Biochemist: Our target is a bacterial SCP2 domain-containing protein, and the site is a mostly helical surface with adjoining loops.

The target sequence is: MDEKIKGKKRDNLLEWLRWQGIGLGLKILAFLMRWRGKKDEWLARALRELEGVYRFESGDKKFCRYFILKKGRVFVEKSWSEKPDFTLTLYEPSKLRFRARQMMILEIIFGNKIGQSGNLFYIYQFGFIMSLLERSFRKKKLAGV

The starting design, a 75-residue minibinder, is: DDDDDEAYKVIRSLKKFILSYIKYLLKLQKKKGKNGKVFKELFKIIKAVEEDDDLEELYKAFIQVNKIGRELEKE

A model of the two together, with the target as the first chain:
């Protein structure tokens, strides 16, 4: 009886909403890749030539999403029939910050804040696509001259 | 203004990313202690990446590095 379980319903709802927000963020990322892939030749080429099924999950595995890159298509699902090529486990979702820099993503993963399972070649592949996505925004700005 | 600096920064960032991937594969291959052909291929790609600012060549370099990485997965 020395430790009280702090399972308030409000805290559970806020955590659930936080995870739903992460799921939305993944869908937004997939949309950005599709949108920018229609406008940037190099991003489009990378999306056609690189494939992977990425599972994003919570530490307790109650939340998961699959980020799917196949045959030029990018989309997010709650379930997927194939074994994922790479799994990322998010232990502290409230401390995750999105930045459009591929090296930051790798540093976070290697720094023990995100669990990983699978061959690291898939995360380098993901980071390359992220780099081309970032470039597509900067090049478009410059080309508008 | 900073427009030329932004384009240059993007190319430099892409080079750094490709080179960091190669560095990882070199460490992985050195741990296995076996394949001089893989070392030669990776060093050739390093030189190509360092000498070229052309996006097409950098894209090709990444694809070559990724192919090598996938082959190492099979081992």
């Amino acid at each position: 009886m020395d430790e009280k379980i702090k399972g308030k319903k409000r805290d559970n709802l806020l955590e659930w909403l936080r995870w739903q927000g992460i799921g939305l963020g993944l869908k937004i990322l997939a949309f950005l890749m599709r949108w920018r892939g229609k406008k940037d030749e190099w991003l489009a080429r990378a999306l056609r030539e690189l494939e992977g099924v990425y599972r994003f999950e919570s530490g307790d595995k109650k939340f998961c999403r699959y980020f799917i890159l196949k045959k030029g298509r990018v989309f997010v699902e709650k379930s997927w029939s194939e074994k994922p090529d790479f799994t990322l486990t998010l232990y502290e979702p409230s401390k995750l910050r999105f930045r459009a820099r591929q090296m930051m993503i790798l540093e976070i993963i290697f720094g023990n804040k995100i669990g990983q399972s699978g061959n690291l070649f898939y995360i380098y592949q993901f980071g390359f696509i992220m780099s081309l996505l970032e470039r597509s925004f900067r090049k478009k700005k410059l080309a508008g001259v | 203004d900073d427009d030329d600096d932004e384009a240059y920064k993007v190319i430099r960032s892409l080079k750094k990313f490709i080179l960091s991937y190669i560095k990882y594969l070199l460490k992985l291959q050195k741990k296995k202690g076996k394949n001089g052909k893989v070392f030669k291929e990776l060093f050739k790609i390093i030189k190509a990446v360092e000498e070229d600012d052309d996006l097409e060549e950098l894209y090709k370099a990444f694809i070559q590095v990724n192919k090598i990485g996938r082959e190492l997965e099979k081992e």

How do they meet?

Structural biologist: Binder helices 1 and 3 lie against a patch that includes the target's W42, F121, Y124 and F128. All structures and binding effects here are computed, with nothing measured in an assay. Each mutant is compared with the parent, the best design so far.

Biochemist: What does F17->N do?

Structural biologist: The binder's F17, in helix 1, rests against the target's L106, Y124, G127 and F128. The mutant is predicted to bind better and becomes the parent. N17 still touches F128 and hydrogen-bonds to the Y124 backbone, while binder S13 and L14 reach target S131. A smaller polar side chain may let the helix settle closer.

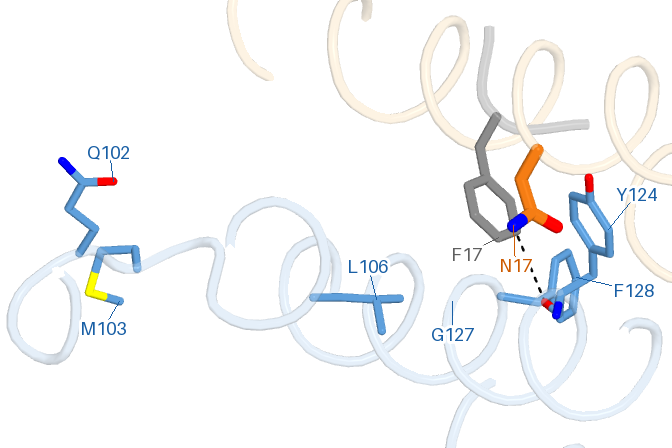
F17->N near target L106, Y124 and F128, with the old side chain gray, the new one orange and target residues blue. The close-ups each come from a single predicted structure, whose polar contacts are dashed; some don't hold up in repeat predictions, and the text doesn't count them.

Biochemist: What about D4->E, Y24->S and R70->E together?

Structural biologist: D4 has no steady partner, Y24 touches target L120 and Y124, and R70 touches target F121 and hydrogen-bonds to Y122 and Q125. Predicted affinity is far lower. S24 hydrogen-bonds to Y124 but leaves L120, E70 keeps only F121, and E4 stays free. The losses at 24 and 70 are plausible causes, but can't be separated.

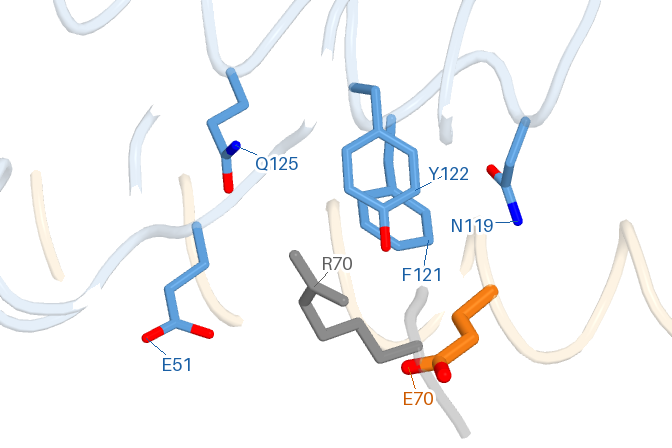
R70->E beside target F121, Y122 and Q125.

Biochemist: And L14->A with E56->Q and Y59->I?

Structural biologist: L14 contacts target F128, S131 and L132, and E56 contacts target W42. Y59 spans the target's W42, R45, A46, E49, F128 and L132, with hydrogen bonds as well as packing. This mutant is predicted to bind much worse, and its pose shifts. Q56 keeps W42, but A14 keeps only F128, and I59 loses the tyrosine's hydrogen bonds. The smaller side chains probably leave the interface underfilled.

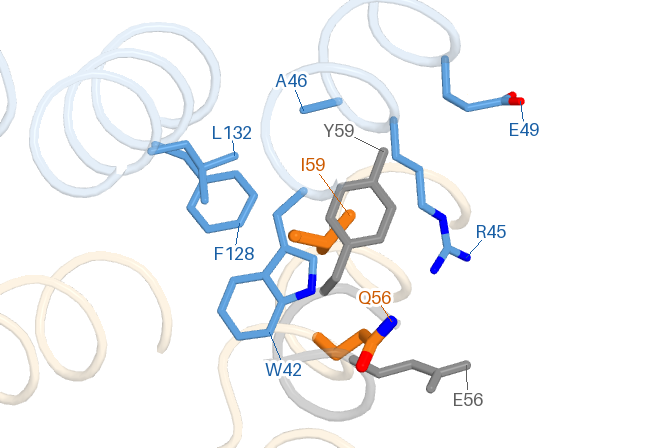
Y59->I and E56->Q with target W42, R45, E49 and F128.

Biochemist: How do F62->Y, R70->I and E73->L fare?

Structural biologist: All are in helix 3. F62 sits among target L50, Y124, Q125 and F128, R70 bonds to target Y122 and Q125, and E73 to target N119. The set is predicted to be very harmful, and no reliable binding pose emerges. Burying a hydroxyl or removing hydrogen bonds could each contribute.

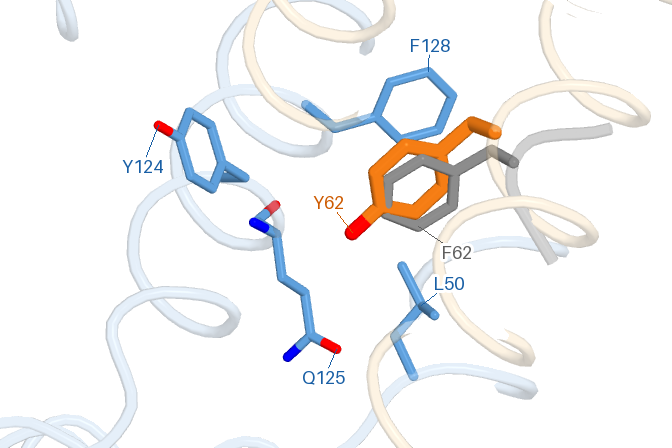
F62->Y among target L50, Y124, Q125 and F128.

Biochemist: What happens with Y21->R alone?

Structural biologist: Y21, in helix 1, lies against target F121 and Y124. With arginine, predicted affinity is much lower and the binder's placement is uncertain. That aromatic patch likely suits a ring better than a flexible, charged chain.

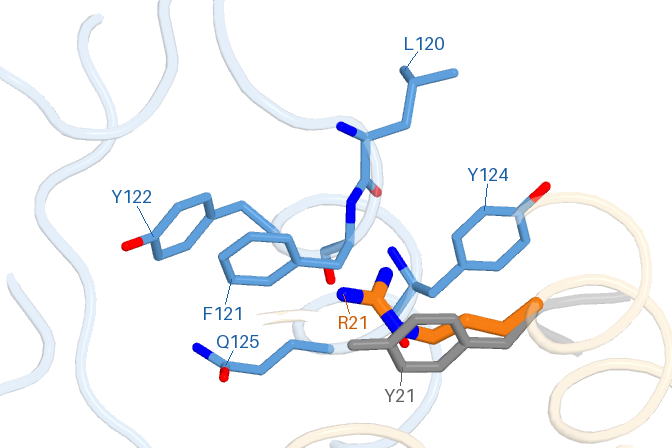
Y21->R laid onto the parent's pose, near target F121 and Y124.

Biochemist: And D4->E by itself?

Structural biologist: D4, near the binder's N-terminus, makes no lasting contact. The substitution is predicted to be harmless but no help, so the parent stays. E4 only grazes target L142. This suggests that the earlier triple mutant suffered from its changes at 24 or 70.

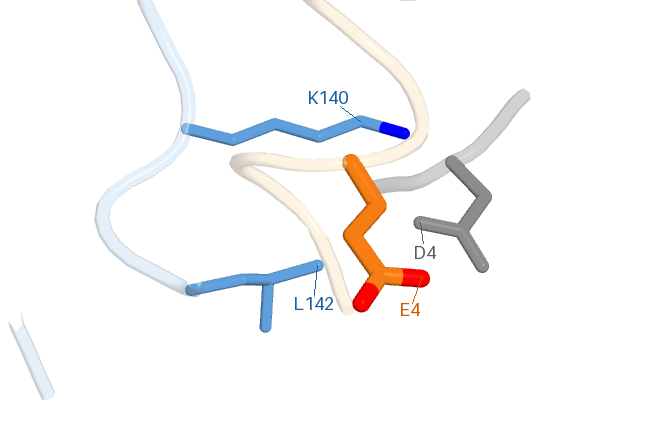
D4->E near target K140 and L142.

Biochemist: What does L55->N do in helix 3?

Structural biologist: L55 nestles against target W42 and R135. The mutant is predicted to bind far worse, with no dependable pose to inspect. A short amide is presumably a poor partner for the tryptophan ring and the arginine's hydrocarbon stem.

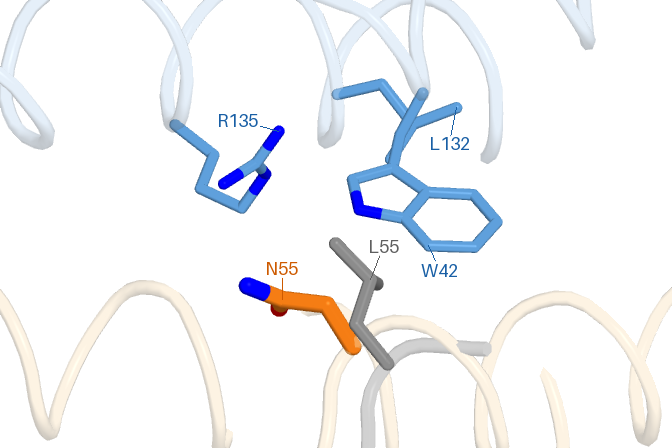
L55->N beside target W42, L132 and R135.

Biochemist: And L55->R?

Structural biologist: This replaces the same leucine against target W42 and R135, and is also predicted to be very harmful. R55 keeps both neighbours and forms a salt bridge with target D40, but its charge sits near R135, and binder S13, N17 and R70 lose hydrogen bonds. Repulsion and disturbed seating may outweigh the gains. Both results suggest a preference for a nonpolar residue here.

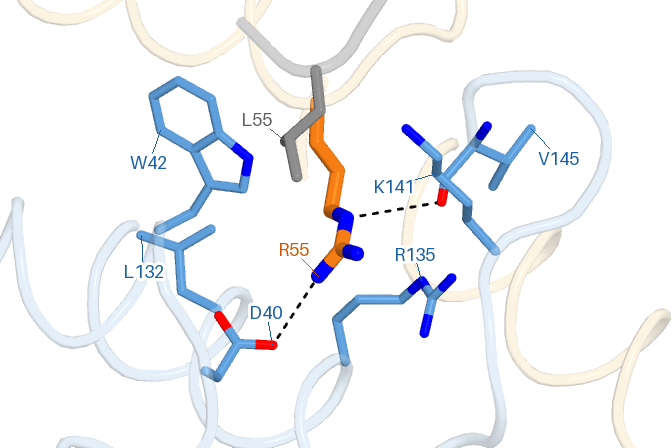
L55->R with target D40, W42, R135 and V145.

Biochemist: How about N66->W?

Structural biologist: N66, in helix 3, hydrogen-bonds to target Q125. Predicted affinity ends up far lower. W66 keeps a bond to Q125 and adds target L50 and E51, but binder R70 loses its bond to Q125 and binder E73 leaves target N119. The bulky ring may displace its neighbours.

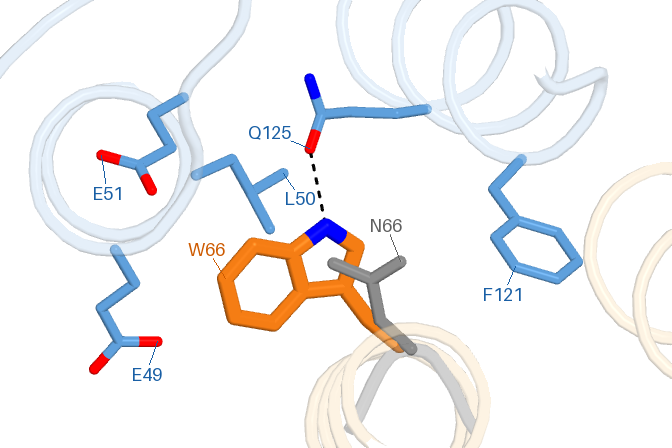
N66->W near target L50, E51 and Q125.

Biochemist: What comes of reversing a charge with E73->R?

Structural biologist: E73 touches target N119 and F121, hydrogen-bonding to the former. Predicted affinity is about the same, and the parent is kept. R73 touches both without that bond, so this end of helix 3 seems tolerant of either charge.

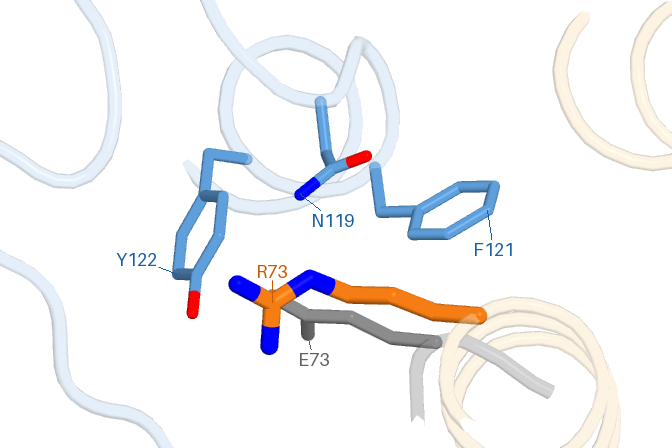
E73->R beside target N119 and F121.

Biochemist: And the combination of A7->R, N17->L and D54->N?

Structural biologist: A7 touches target L142, N17 bonds to the backbone of target Y124, and D54, in a loop, has no stable partner. The mutant is predicted to bind much worse. Neither R7 nor N54 holds a contact, L17 packs without hydrogen bonding, and binder S13 loses its bond to target S131. That fits a preference for a small polar residue at 17, though R7 or N54 could share the blame.

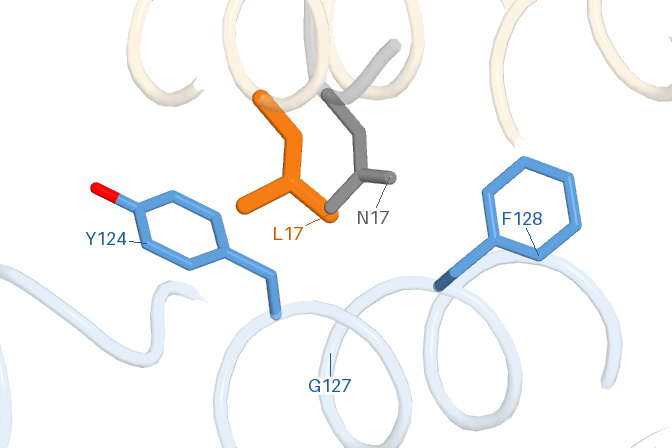
N17->L against target Y124, G127 and F128.

Biochemist: What about S20->G in helix 1?

Structural biologist: S20 leans on target Y124. The substitution is predicted to be helpful and is carried forward. G20 scarcely brushes Y124, while binder A7, I11 and N17 gain contacts with target R138, V145 and G127, respectively, although N17 and N66 lose hydrogen bonds. Glycine usually costs helix stability, but here the extra room may improve the fit.

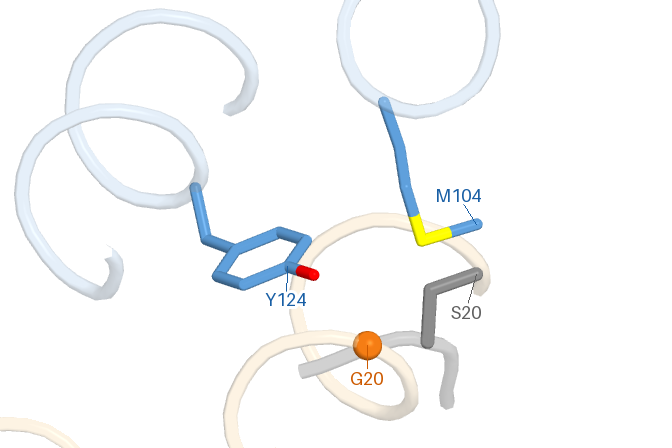
S20->G near target M104 and Y124.

Biochemist: How do L14->K, Y24->L and F62->M compare with that parent?

Structural biologist: L14 meets target F128, S131 and L132; Y24 meets target L120, F121 and Y124; and F62 meets target L50, Y124, Q125 and F128. Predicted affinity is far lower, and no convincing complex forms. A buried lysine charge and the missing rings are all possible causes.

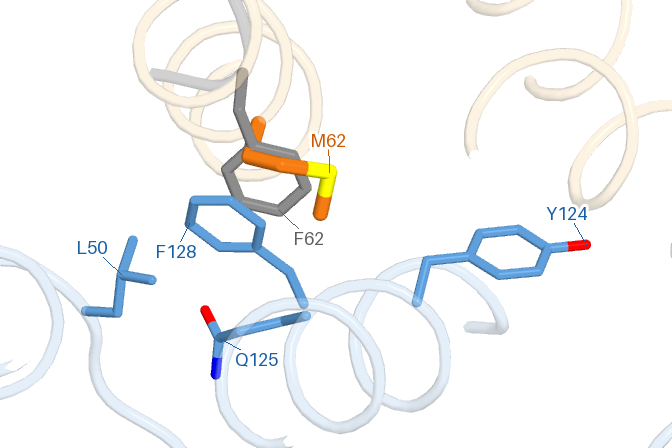
F62->M amid target L50, Y124, Q125 and F128.

Biochemist: And K16->N?

Structural biologist: K16, in helix 1, just skims target M104. The mutant is predicted to bind about as well as the parent and isn't adopted. N16 has no steady contact, so this position probably contributes little.

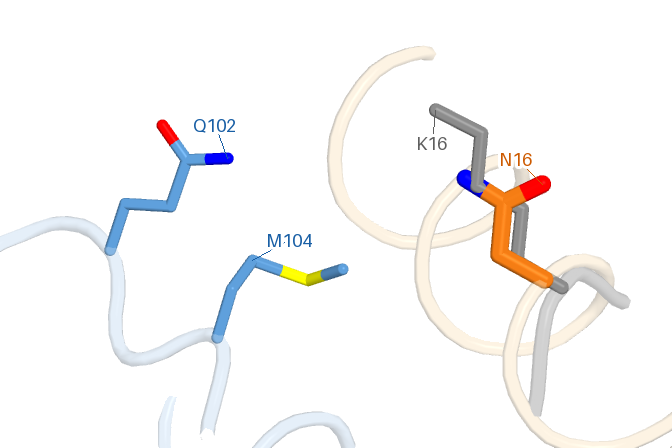
K16->N near target Q102 and M104.

Biochemist: What does A7->L do?

Structural biologist: A7, early in helix 1, now touches target R138 and L142. Leucine is predicted to be harmful. L7 keeps only L142, and binder I11 and L55 lose contact with target V145. The added bulk may nudge the target's tail away.

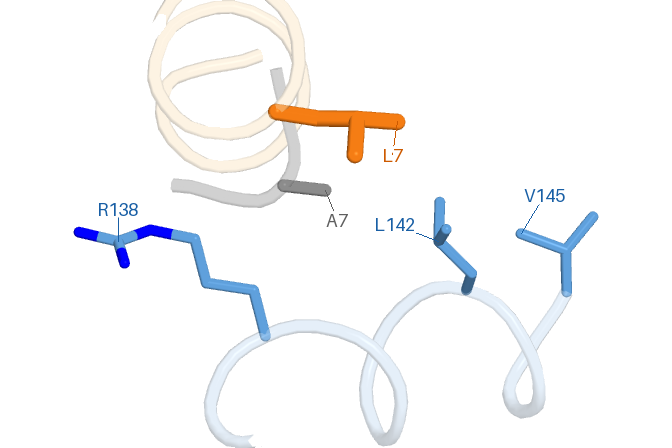
A7->L with target R138, L142 and V145.

Biochemist: How about I18->Q?

Structural biologist: I18, in helix 1, sits against target F128. Predicted affinity is lower. Q18 finds no steady partner, and new salt bridges elsewhere apparently don't make up for the lost nonpolar contact.

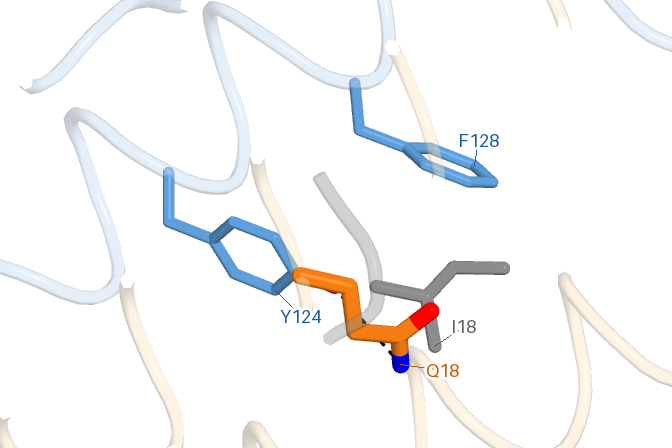
I18->Q beside target Y124 and F128.

Biochemist: What about A7->L together with L55->I and N66->K?

Structural biologist: A7 touches target R138 and L142, L55 rests on target W42, R135 and V145, and N66 now only grazes target L50 and Q125. This mutant is predicted to bind better and becomes the parent. L7 holds R138 and L142, I55 keeps W42 and R135, and K66 reaches target F121 and hydrogen-bonds to the E49 backbone. Since A7->L alone is predicted to be harmful, the gain presumably comes from 55, 66 or the combination.

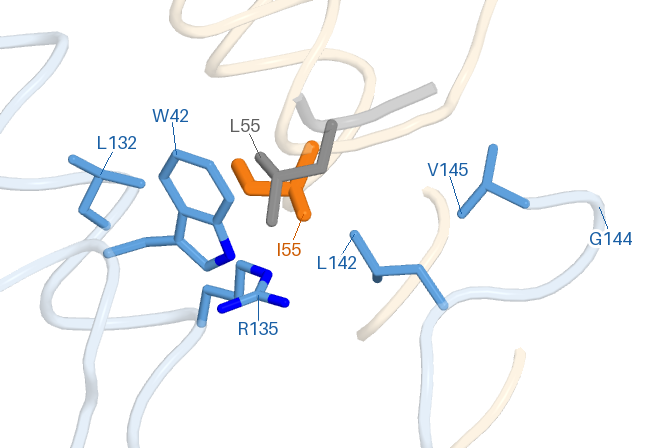
L55->I near target W42, R135 and V145.

Biochemist: And E56->Y, F62->D and K66->M?

Structural biologist: E56 touches target W42, F62 is surrounded by target L50, F121, Y124, Q125 and F128, and K66 bonds to target E49. Together they are predicted to be very harmful, leaving the pose unresolved. A carboxylate in that largely nonpolar pocket is a likely culprit, though it isn't isolated here.

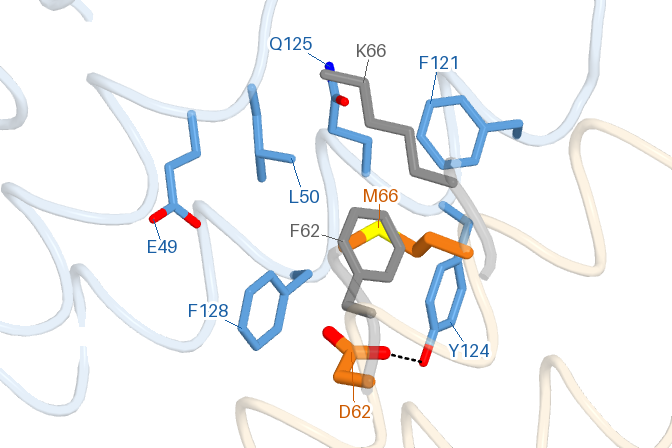
F62->D and K66->M with target E49, L50, F121 and F128.

Biochemist: What does F62->M do on its own?

Structural biologist: F62 fills that same pocket, beside target F121, Y124 and F128. Predicted affinity is much lower, again without a trustworthy pose. Methionine is nonpolar too, so the pocket seems to need the ring's size and flat shape.

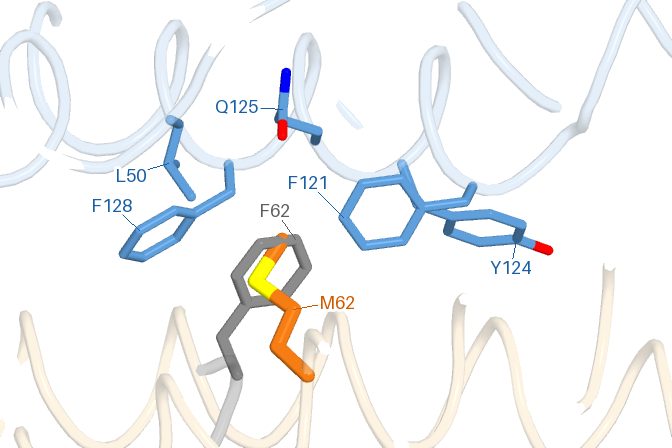
F62->M among target L50, F121, Y124 and F128.

Biochemist: Which design comes out best overall?

Structural biologist: The one carrying A7->L, F17->N, S20->G, L55->I and N66->K. It is predicted to bind far better than the start, with a confidently modelled interface.

Its sequence is: DDDDDELYKVIRSLKKNILGYIKYLLKLQKKKGKNGKVFKELFKIIKAVEEDDDIEELYKAFIQVKKIGRELEKE

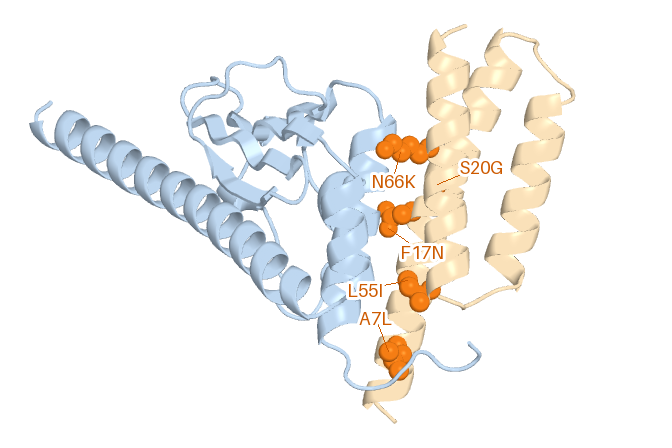
The final complex, with the target pale blue, the binder pale orange and side chains that differ from the start as orange spheres.

Biochemist: So what does this target want from a binder?

Structural biologist: The predictions favor an aromatic core: binder F62 in the pocket beside target F128, Y21 against target F121 and Y124, and probably Y59, which packs and hydrogen-bonds from target W42 to E49 but is never changed alone. Around it they favor aliphatic residues, with binder L14 and I18 on target F128, and leucine or isoleucine at 55 against target W42 and R135.

Where helix 1 passes target Y124 and G127, they favor small residues, asparagine at 17 and glycine at 20. Along helix 3, long hydrogen-bonding side chains such as K66 and R70 appear suitable, though that evidence comes from combined substitutions. Binder positions 4, 16 and 73 tolerate the changes tried.

The predictions argue against polar or charged replacements at binder positions 18 and 55, losing the ring at 21 or 62, and tryptophan at 66. They also suggest that extra contacts at one position are worth little if they unsettle the rest of the interface.